The target is a bacterial protein with a carboxymuconolactone decarboxylase-like domain. The binding site is a stretch of helices and loops, mostly toward its C-terminal end, and the binder is a nanobody of 118 residues.

Target sequence: MSTQQEKDLLNKTAQNRGYTLEMHRIMAIADIEWAQKYNAFIEATYTGQRTLDRKTKELLQIVVEAALRADKEQIQAHVRVALQEGATPQEILEALQAVIAPMGALAFRRGLQAWAAETGFEIPEE

Starting nanobody: EVQLVESGGGLVQPGGSLRLSCTASGMKGPFNYMGWYRQAPGNQRELAATITSKGRINYADSVKGRFTISRDKNTVYLQMNSLKPEDTAVYYCHLWALDSKKRLADYWGQGTQVTVSS

Predicted starting complex, target first:
């Protein structure tokens, strides 16, 4: 059973990010003090209020993770949060399109698949 | 041309209810993604509720359990219950769909004021 500190950290992580990843669960158990410092850093740069709004930071996350070939489900988590933060499906598509030249078509395809899954876009049947 | 017809806003006391509707026309085929975004003065536009063509629904955390989005063909409804002063905003119908030239784009309604105050 996780300690109360681990549960509290994971609950705050989910609340602040809108999702959790396996690495968050692992680090909360394996090294809670490090995980707490990491979350403080994430709050200072990503989830906390700054000049750049959360919607824009999620668009950056989507394109970077597409370029890094992250798993579809991880990119989908960021698409979901971007939509919750007020991005439209079109804005997310255009973010991926804006960077296809430097990141390449294979990375774009990975982002596009995650985008289609979360937005419900389907190729029309003939 | 794509058109959105919104109705249903107004002034209501805290704890009250309102129902918004939005009907889309002029698209090439059914909508892909439709719903409601809202904007209070001085704030950025934020999601309230959306629904995809496959029926997947997404709510802002701040409205879960109080708002219910539903659809009937190209009309979406937002049932807003247990309204709070912080729900005060202009609510914009949003449609993401193909136009008559088969171009995929965002379309926005004129906005409907919802005011929750004593």
């Amino acid at each position: 059973m996780s300690t109360q500190q681990e549960k509290d950290l994971l609950n705050k992580t989910a609340q602040n990010r809108g999702y959790t990843l396996e690495m968050h669960r692992i680090m909360a158990i394996a090294d809670i003090e490090w995980a707490q410092k990491y979350n403080a850093f994430i709050e200072a740069t990503y989830t906390g209020q700054r000049t750049l709004d959360r919607k824009t930071k999620e668009l950056l996350q989507i394109v970077v993770e597409a370029a890094l070939r992250a798993d579809k489900e991880q990119i989908q988590a960021h698409v979901r949060v971007a939509l919750q933060e007020g991005a439209t499906p079109q804005e997310i598509l255009e973010a991926l399109q804006a960077v296809i030249a430097p990141m390449g078509a294979l990375a774009f395809r990975r982002g596009l698949q995650a985008w289609a899954a979360e937005t419900g876009f389907e190729i029309p049947e003939e | 041309e794509v058109q959105l017809v919104e109705s249903g806003g107004g002034l209501v006391q805290p704890g009250g209810s309102l129902r918004l509707s939005c009907t889309a026309s002029g698209m090439k085929g059914p909508f892909n993604y439709m719903g409601w975004y809202r904007q209070a003065p001085g704030n950025q536009r934020e999601l309230a509720a959306t629904i995809t063509s496959k029926g997947r629904i997404n709510y802002a955390d701040s409205v879960k359990g109080r708002f219910t989005i539903s659809r009937d063909k190209n009309t979406v409804y937002l049932q807003m219950n247990s309204l709070k002063p912080e729900d005060t905003a202009v609510y914009y119908c949003h449609l993401w769909a193909l136009d008559s030239k088969k171009r995929l784009a965002d379309y926005w309604g004129q906005g409907t004021q919802v005011t929750v105050s004593s």

Residues are numbered sequentially along each chain, not by an antibody scheme. All structures and binding effects here are computed, not measured, and may be mistaken.

At the start, the nanobody's framework and CDR3 cover target residues Gln84 to Glu91, CDR3 also reaches Trp115 and Phe121, and CDR2 lies along Ala117 to Glu122. Each design mutates the running best, initially this starting nanobody, and is compared with it.

## Design 1

Two changes are made to the binder: Y59F and D106N. Tyr59 in CDR2 grazes target Gln84, while Asp106 in CDR3 hydrogen-bonds to target Thr88 and packs against it and Gln90. The predicted outcome for binding is a decline, with no reliable pose. Asparagine may accept the threonine's hydrogen bond less well than aspartate, though neither mutation is tested alone.

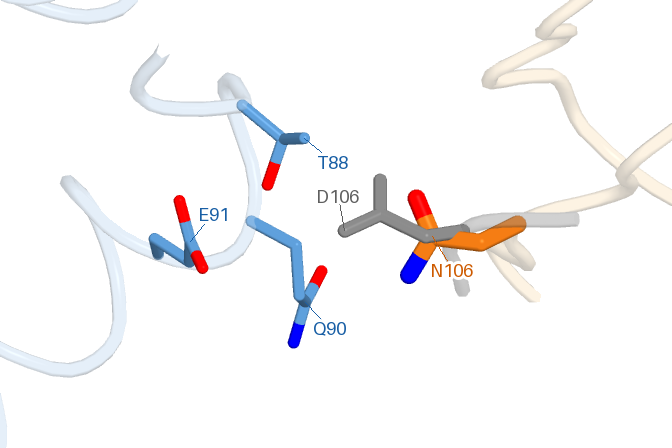
D106N beside target Thr88, Gln90 and Glu91, with the old side chain gray, the new one orange and target residues blue. In every panel, a dashed line is a polar contact in that particular model; the discussion ignores those that don't recur across predictions.

## Design 2

N32Y replaces a CDR1 residue that brushes target Thr119 and Phe121, and L104M a CDR3 residue resting on Phe121. Per the model, the pair probably leaves recognition of the target intact. Tyr32 now packs on Phe121, while Met104 only skims target Gln90, so gain and loss may cancel. Neither is kept.

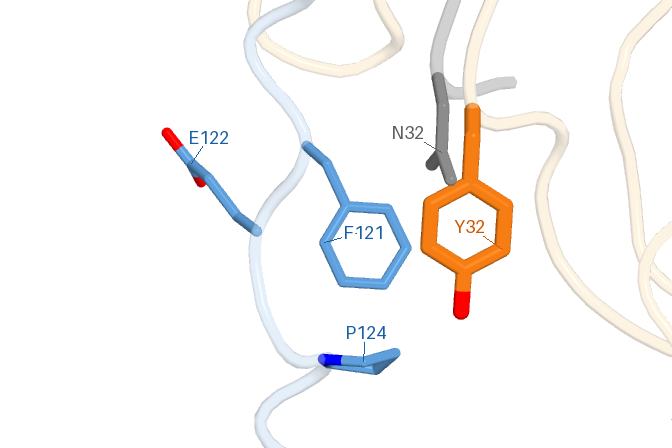
N32Y with target Phe121, Glu122 and Pro124.

## Design 3

The mutations are Y33N, Y59P and W96L. Binder Tyr33 packs on target Leu83 and Pro89, and Tyr59 grazes Gln84. Binder Trp96 covers target Pro89, Gln90, Trp115, Thr119 and Phe121, and hydrogen-bonds to Gln90. The variant is predicted to bind far less tightly than the running best and has no dependable pose. Removing two aromatics from a largely nonpolar patch is a plausible cause, and proline may also strain the backbone.

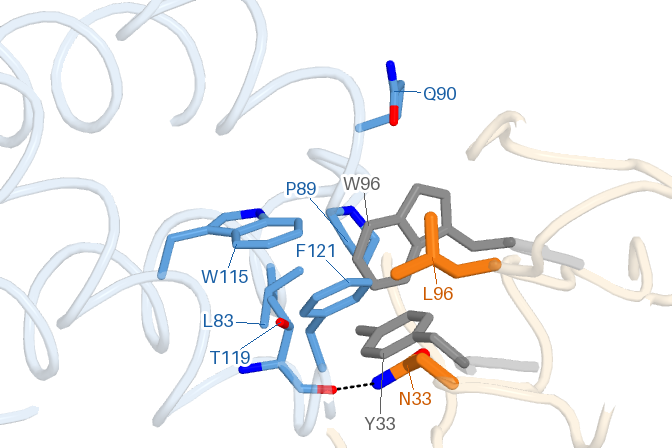
W96L and Y33N among target Leu83, Pro89, Gln90, Trp115, Thr119 and Phe121.

## Design 4

The binder receives N58D and D106N. Asn58 lightly touches target Arg80, Leu83 and Gln84, and Asp106 bonds to target Thr88. The computed outcome is a steep decline, and the model cannot place the binder with confidence. D106N is again suspect, but the larger drop than in design 1 suggests N58D costs something too.

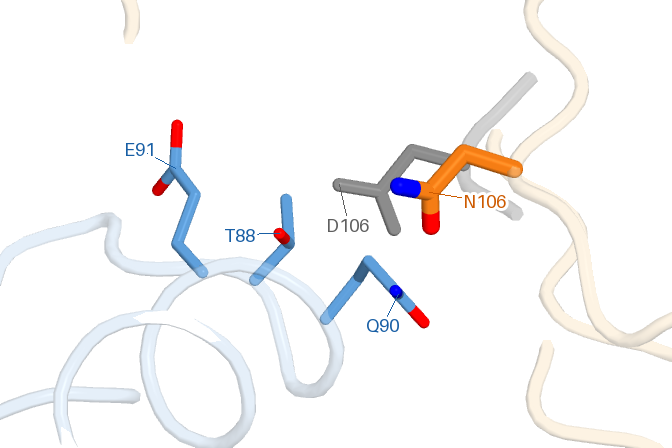
D106N near target Thr88, Gln90 and Glu91.

## Design 5

Here we have Y33I, K54H and R56N. Binder Tyr33 rests on target Leu83 and Pro89, and Lys54 on Glu122. Binder Arg56 forms a salt bridge with target Glu118 and a hydrogen bond to the Ala117 backbone. Per the model, these mutations probably impair recognition severely, leaving no trustworthy pose. Losing two positive charges opposite glutamates could explain this, as could a poor fit for branched isoleucine.

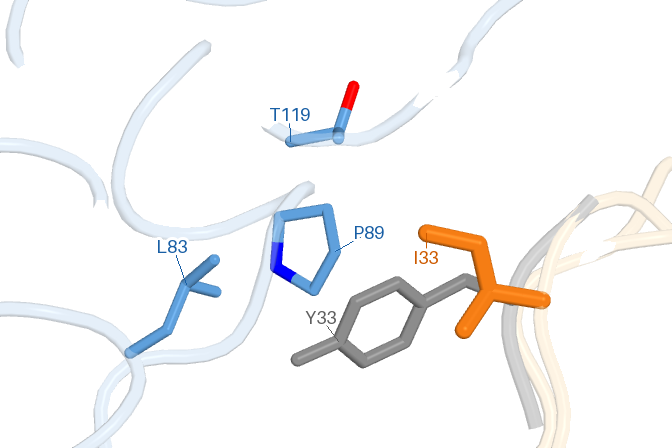
Y33I with target Leu83, Pro89 and Thr119.

## Design 6

Y33M and K54R alter the binder residues lying on target Leu83 and Pro89, and on Glu122, respectively. This variant is expected to bind about as tightly as the running best. Met33 keeps Pro89 but loses Leu83, while Arg54 adds a salt bridge to Glu122, perhaps in compensation. The running best stays.

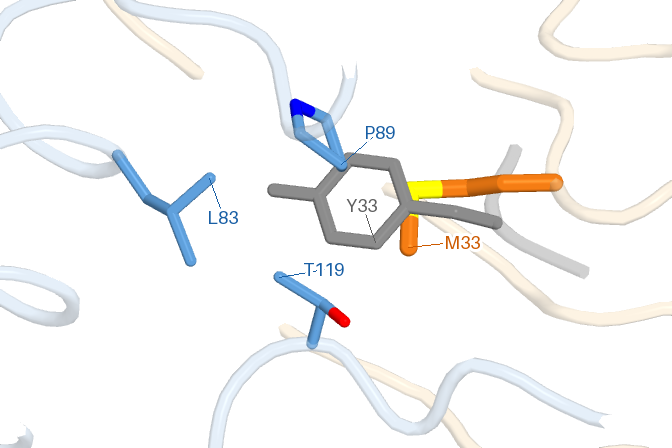
Y33M beside target Leu83, Pro89 and Thr119.

## Design 7

The binder changes are Y33D, K54R and D106N, at its contacts with target Leu83 and Pro89, with Glu122, and with Thr88 and Gln90. The predicted outcome is a large decline, without a credible pose. K54R was tolerated in design 6, so suspicion falls on D106N and on Y33D, which brings a charge to a nonpolar surface.

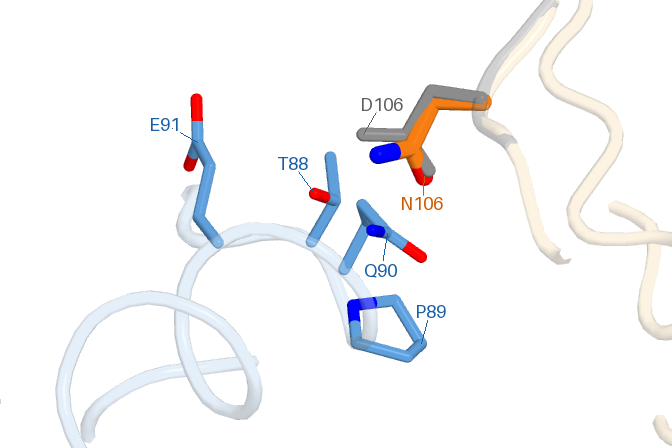
D106N, laid onto the earlier design's pose, with target Thr88, Pro89, Gln90 and Glu91.

## Design 8

R56Y replaces the binder's partner for target Ala117 and Glu118, and H94A a CDR3 residue packed on target Thr88. Per the model, the pair probably does great harm to recognition, and no convincing pose emerges. Tyrosine cannot form the salt bridge and alanine may leave a gap, so either could be responsible.

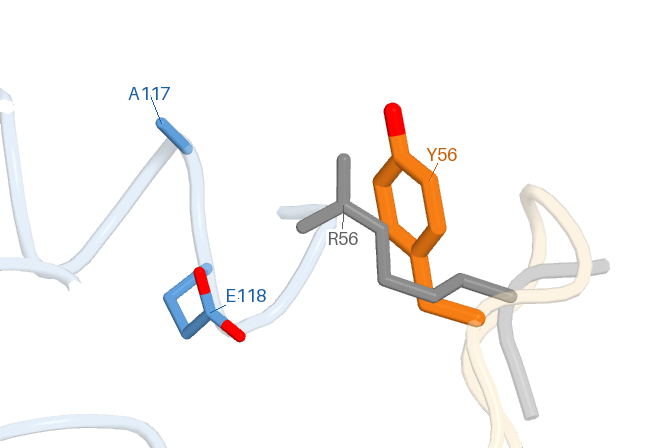
R56Y facing target Ala117 and Glu118.

## Design 9

This design combines Y33D, N58V and L104M. Binder Tyr33 contacts target Leu83 and Pro89, Asn58 skims Arg80, Leu83 and Gln84, and Leu104 sits on Phe121. The complex is predicted to be much weaker than with the running best, and its pose is unresolved. Since L104M was tolerated in design 2, the likelier causes are the charge at 33 and the valine at 58.

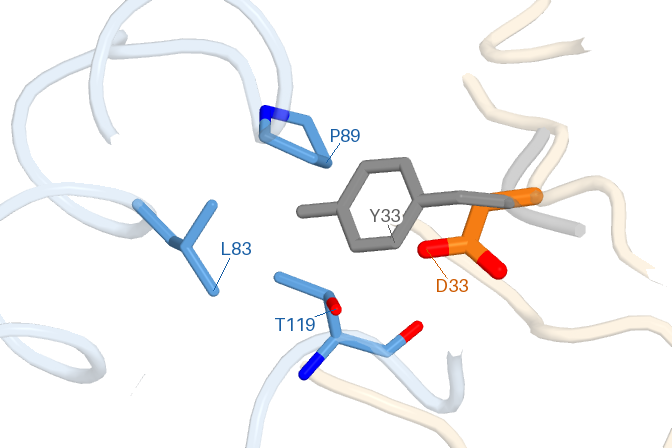
Y33D, laid onto the earlier design's pose, with target Leu83, Pro89 and Thr119.

## Design 10

The binder gains P30R, Y59E and W96F. Pro30 has no steady target contact, Tyr59 grazes target Gln84, and Trp96 spans the patch from target Pro89 to Phe121. The predicted outcome is an improvement, making this the running best.

Phe96 keeps target Pro89, Gln90 and Trp115 but gives up Thr119, Phe121 and the hydrogen bond. Arg30 makes no lasting contact, and Glu59 still only grazes Gln84. Elsewhere, binder Phe31 settles on target Gly120 and Phe121 and binder Asn58 on Leu83, while binder Gln44 loses its bond to Asp53. A smaller ring may let neighbouring loops approach, but no single mutation can be credited.

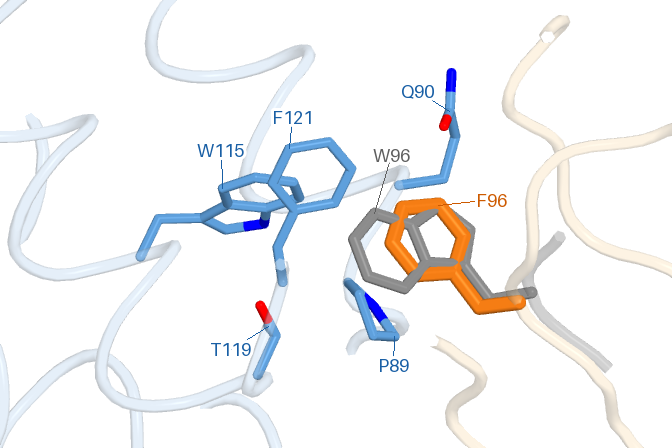
W96F among target Pro89, Gln90, Trp115, Thr119 and Phe121.

## Design 11

S53N, R56S and E59Y all lie in CDR2. Ser53 has no steady contact, Arg56 pairs with target Glu118 while sitting near the like-charged Arg80, and Glu59 brushes Gln84. Per the model, the trio probably impairs recognition.

Asn53 hydrogen-bonds to the target's Gly120 backbone, and Tyr59's backbone bonds to Gln84, but Ser56 loses touch with the target. Binder Phe31 and Thr52 also lose packing, while Asn32 gains target Phe121. The missing salt bridge plausibly outweighs the new bonds.

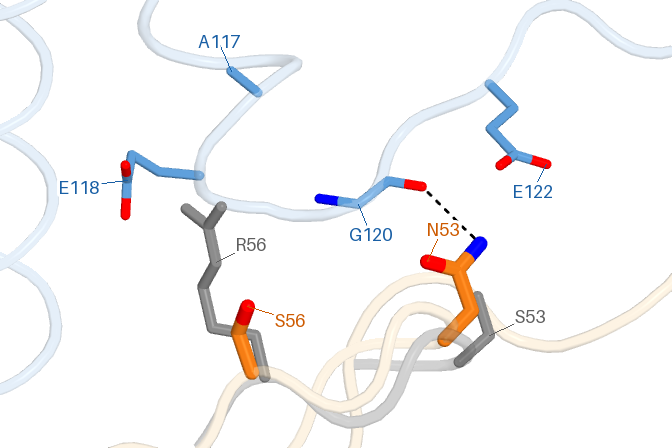
R56S and S53N with target Ala117, Glu118, Gly120 and Glu122.

## Design 12

The mutations are Y33M and E59Y. Binder Tyr33 now packs on target Leu83, Pro89 and Thr119, and Glu59 skims Gln84. The variant is predicted to bind more tightly than the running best, and replaces it.

Met33 keeps all three contacts, and the restored Tyr59 bonds to Gln84 through its backbone. Binder Asn32 takes over target Gly120 and Phe121 from Phe31, and binder Tyr37 gains Ala87 while Asn58 loses Leu83. Flexible methionine may suit the patch beside Phe96, although the tyrosine could account for the gain instead.

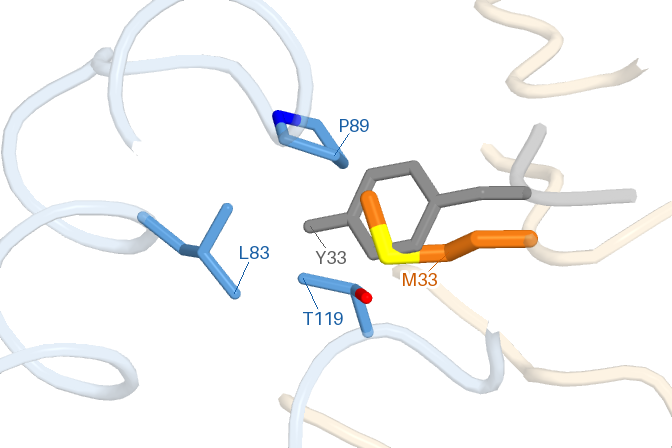
Y33M against target Leu83, Pro89 and Thr119.

## Design 13

The binder receives N32H and T52N. Asn32 packs on target Gly120 and Phe121 and bonds to the Glu122 backbone, while Thr52 rests on Thr119 and Gly120. The computed outcome is essentially no change. His32, Asn52 and the binder's Ser53 all add hydrogen bonds to the target backbone, at Gly120 or Glu118. Such bonds may merely replace those made with water. Neither mutation is kept.

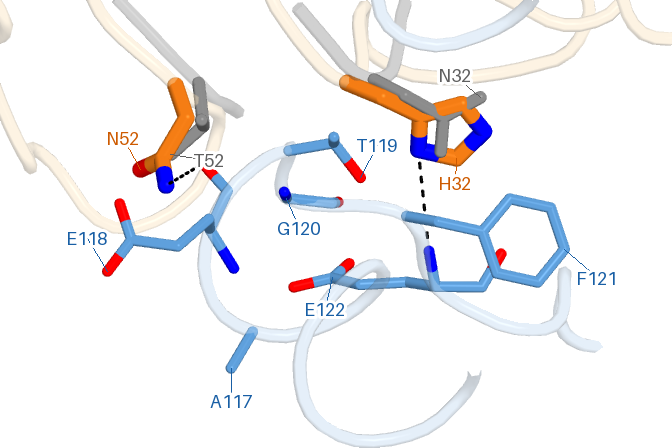
N32H and T52N along target Ala117 to Glu122.

## Design 14

S53N changes a binder residue that brushes target Gly120 and Glu122, and A105G one that brushes Gln90. Per the model, the pair probably enhances recognition, and it becomes the running best.

Asn53 reaches the Gly120 backbone with a hydrogen bond, Gly105 still only skims Gln90, and binder Ile57 gains a backbone bond to target Arg80. The longer amide may help, or glycine may relax CDR3. S53N also appeared in design 11, which strengthens the case against R56S there.

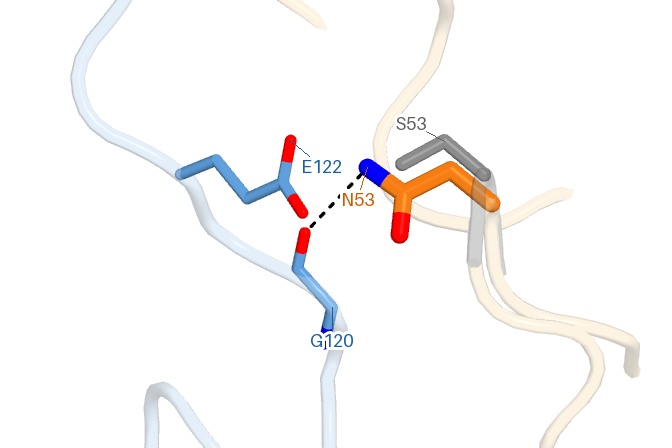
S53N beside target Gly120 and Glu122.

## Design 15

We next consider M33Y, H94Y and F96L. Binder Met33 touches target Leu83, Pro89 and Thr119, His94 touches Pro89, and Phe96 covers Pro89, Trp115, Thr119 and Phe121. This variant is expected to bind less tightly than the running best.

Tyr94 adds Thr88, but Tyr33 loses Leu83 and Leu96 loses Thr119 and Phe121. Binder Phe31 again displaces Asn32, Tyr37 loses its packing on target Ala87, and binder Asp61 bonds to Gln84. Leucine may fill the patch less well than an aromatic ring, though all three mutations could contribute.

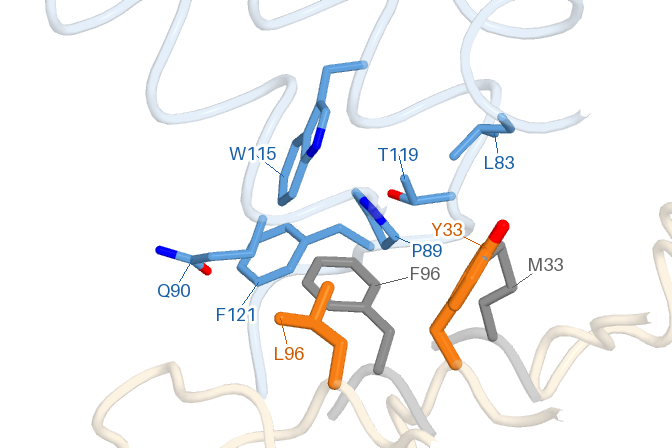
F96L and M33Y among target Leu83, Pro89, Gln90, Trp115, Thr119 and Phe121.

## Design 16

Two changes are made in CDR3: L98M and L104I. Leu98 packs on target Pro124, and Leu104 on Trp115 and Phe121. Predicted binding is about unchanged. Met98 adds Phe121, Ile104 loses Trp115, and binder Asn32 and Asn53 gain bonds to target Gly120 and Glu122, respectively. This edge seems to accept similar hydrophobic side chains. The running best stands.

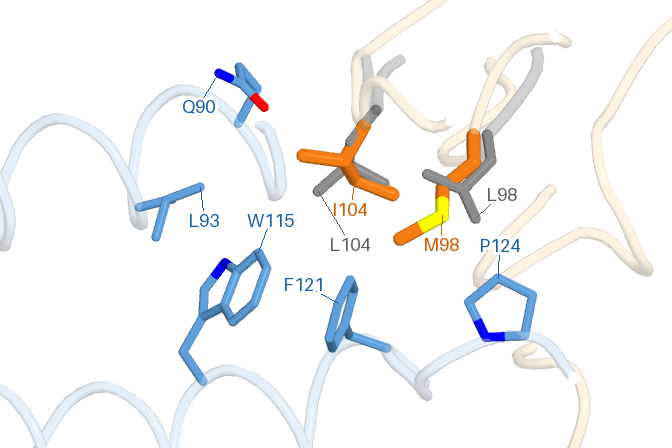
L104I and L98M with target Gln90, Leu93, Trp115, Phe121 and Pro124.

## Design 17

The mutations are I57T, F96A and D106S. Binder Ile57 bonds through its backbone to target Arg80, Phe96 fills the patch around Pro89 and Trp115, and Asp106 bonds to Thr88. Per the model, recognition is probably badly impaired, with no reliable pose. Alanine would leave a cavity and serine may not reach Thr88, but their effects cannot be separated.

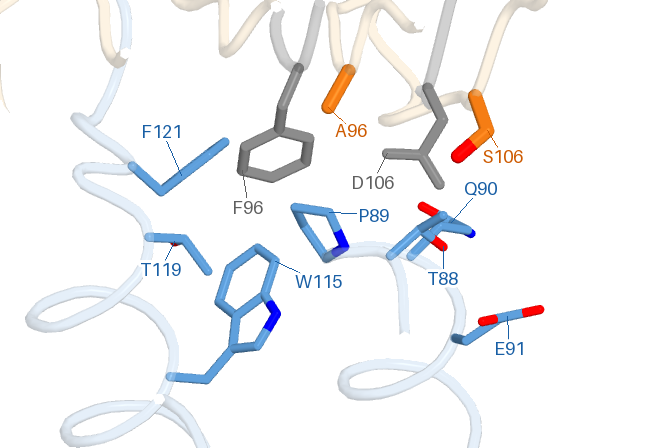
F96A and D106S with target Thr88 to Glu91, Trp115, Thr119 and Phe121.

## The overall best and what the target favors

Design 14 is the overall best, carrying P30R, Y33M, S53N, W96F and A105G. It is predicted to bind far better than the start, with moderate confidence in the modelled interface.

Final nanobody: EVQLVESGGGLVQPGGSLRLSCTASGMKGRFNMMGWYRQAPGNQRELAATITNKGRINYADSVKGRFTISRDKNTVYLQMNSLKPEDTAVYYCHLFALDSKKRLGDYWGQGTQVTVSS

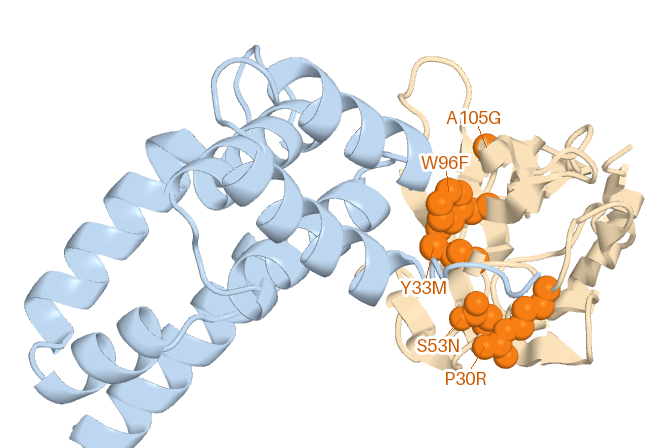
The final complex, with the target pale blue, the binder pale orange and side chains that differ from the start as orange spheres.

The predictions favor a nonpolar centre over target Leu83, Pro89, Trp115, Thr119 and Phe121. That means an aromatic at binder position 96, phenylalanine in the best design, with methionine or tyrosine at 33 and hydrophobic residues at 98 and 104.

Around this centre, they favor positive charges facing the target's glutamates. Binder Arg56 pairs with Glu118, Arg30 and Lys54 with Glu122, Lys102 with Glu126, and framework Arg45 with Glu91. Hydrogen bonds run from binder Asp106 to target Thr88, from binder Asn53 to the Gly120 backbone, and from binder residues 57 to 59 to Arg80 and Gln84.

The predictions argue against small or aliphatic residues at 96, short polar ones at 33, and replacing Arg56, Asn58 or Asp106. Every design with such a change fares worse, though always alongside other mutations. Extra hydrogen bonds do not by themselves guarantee a predicted gain.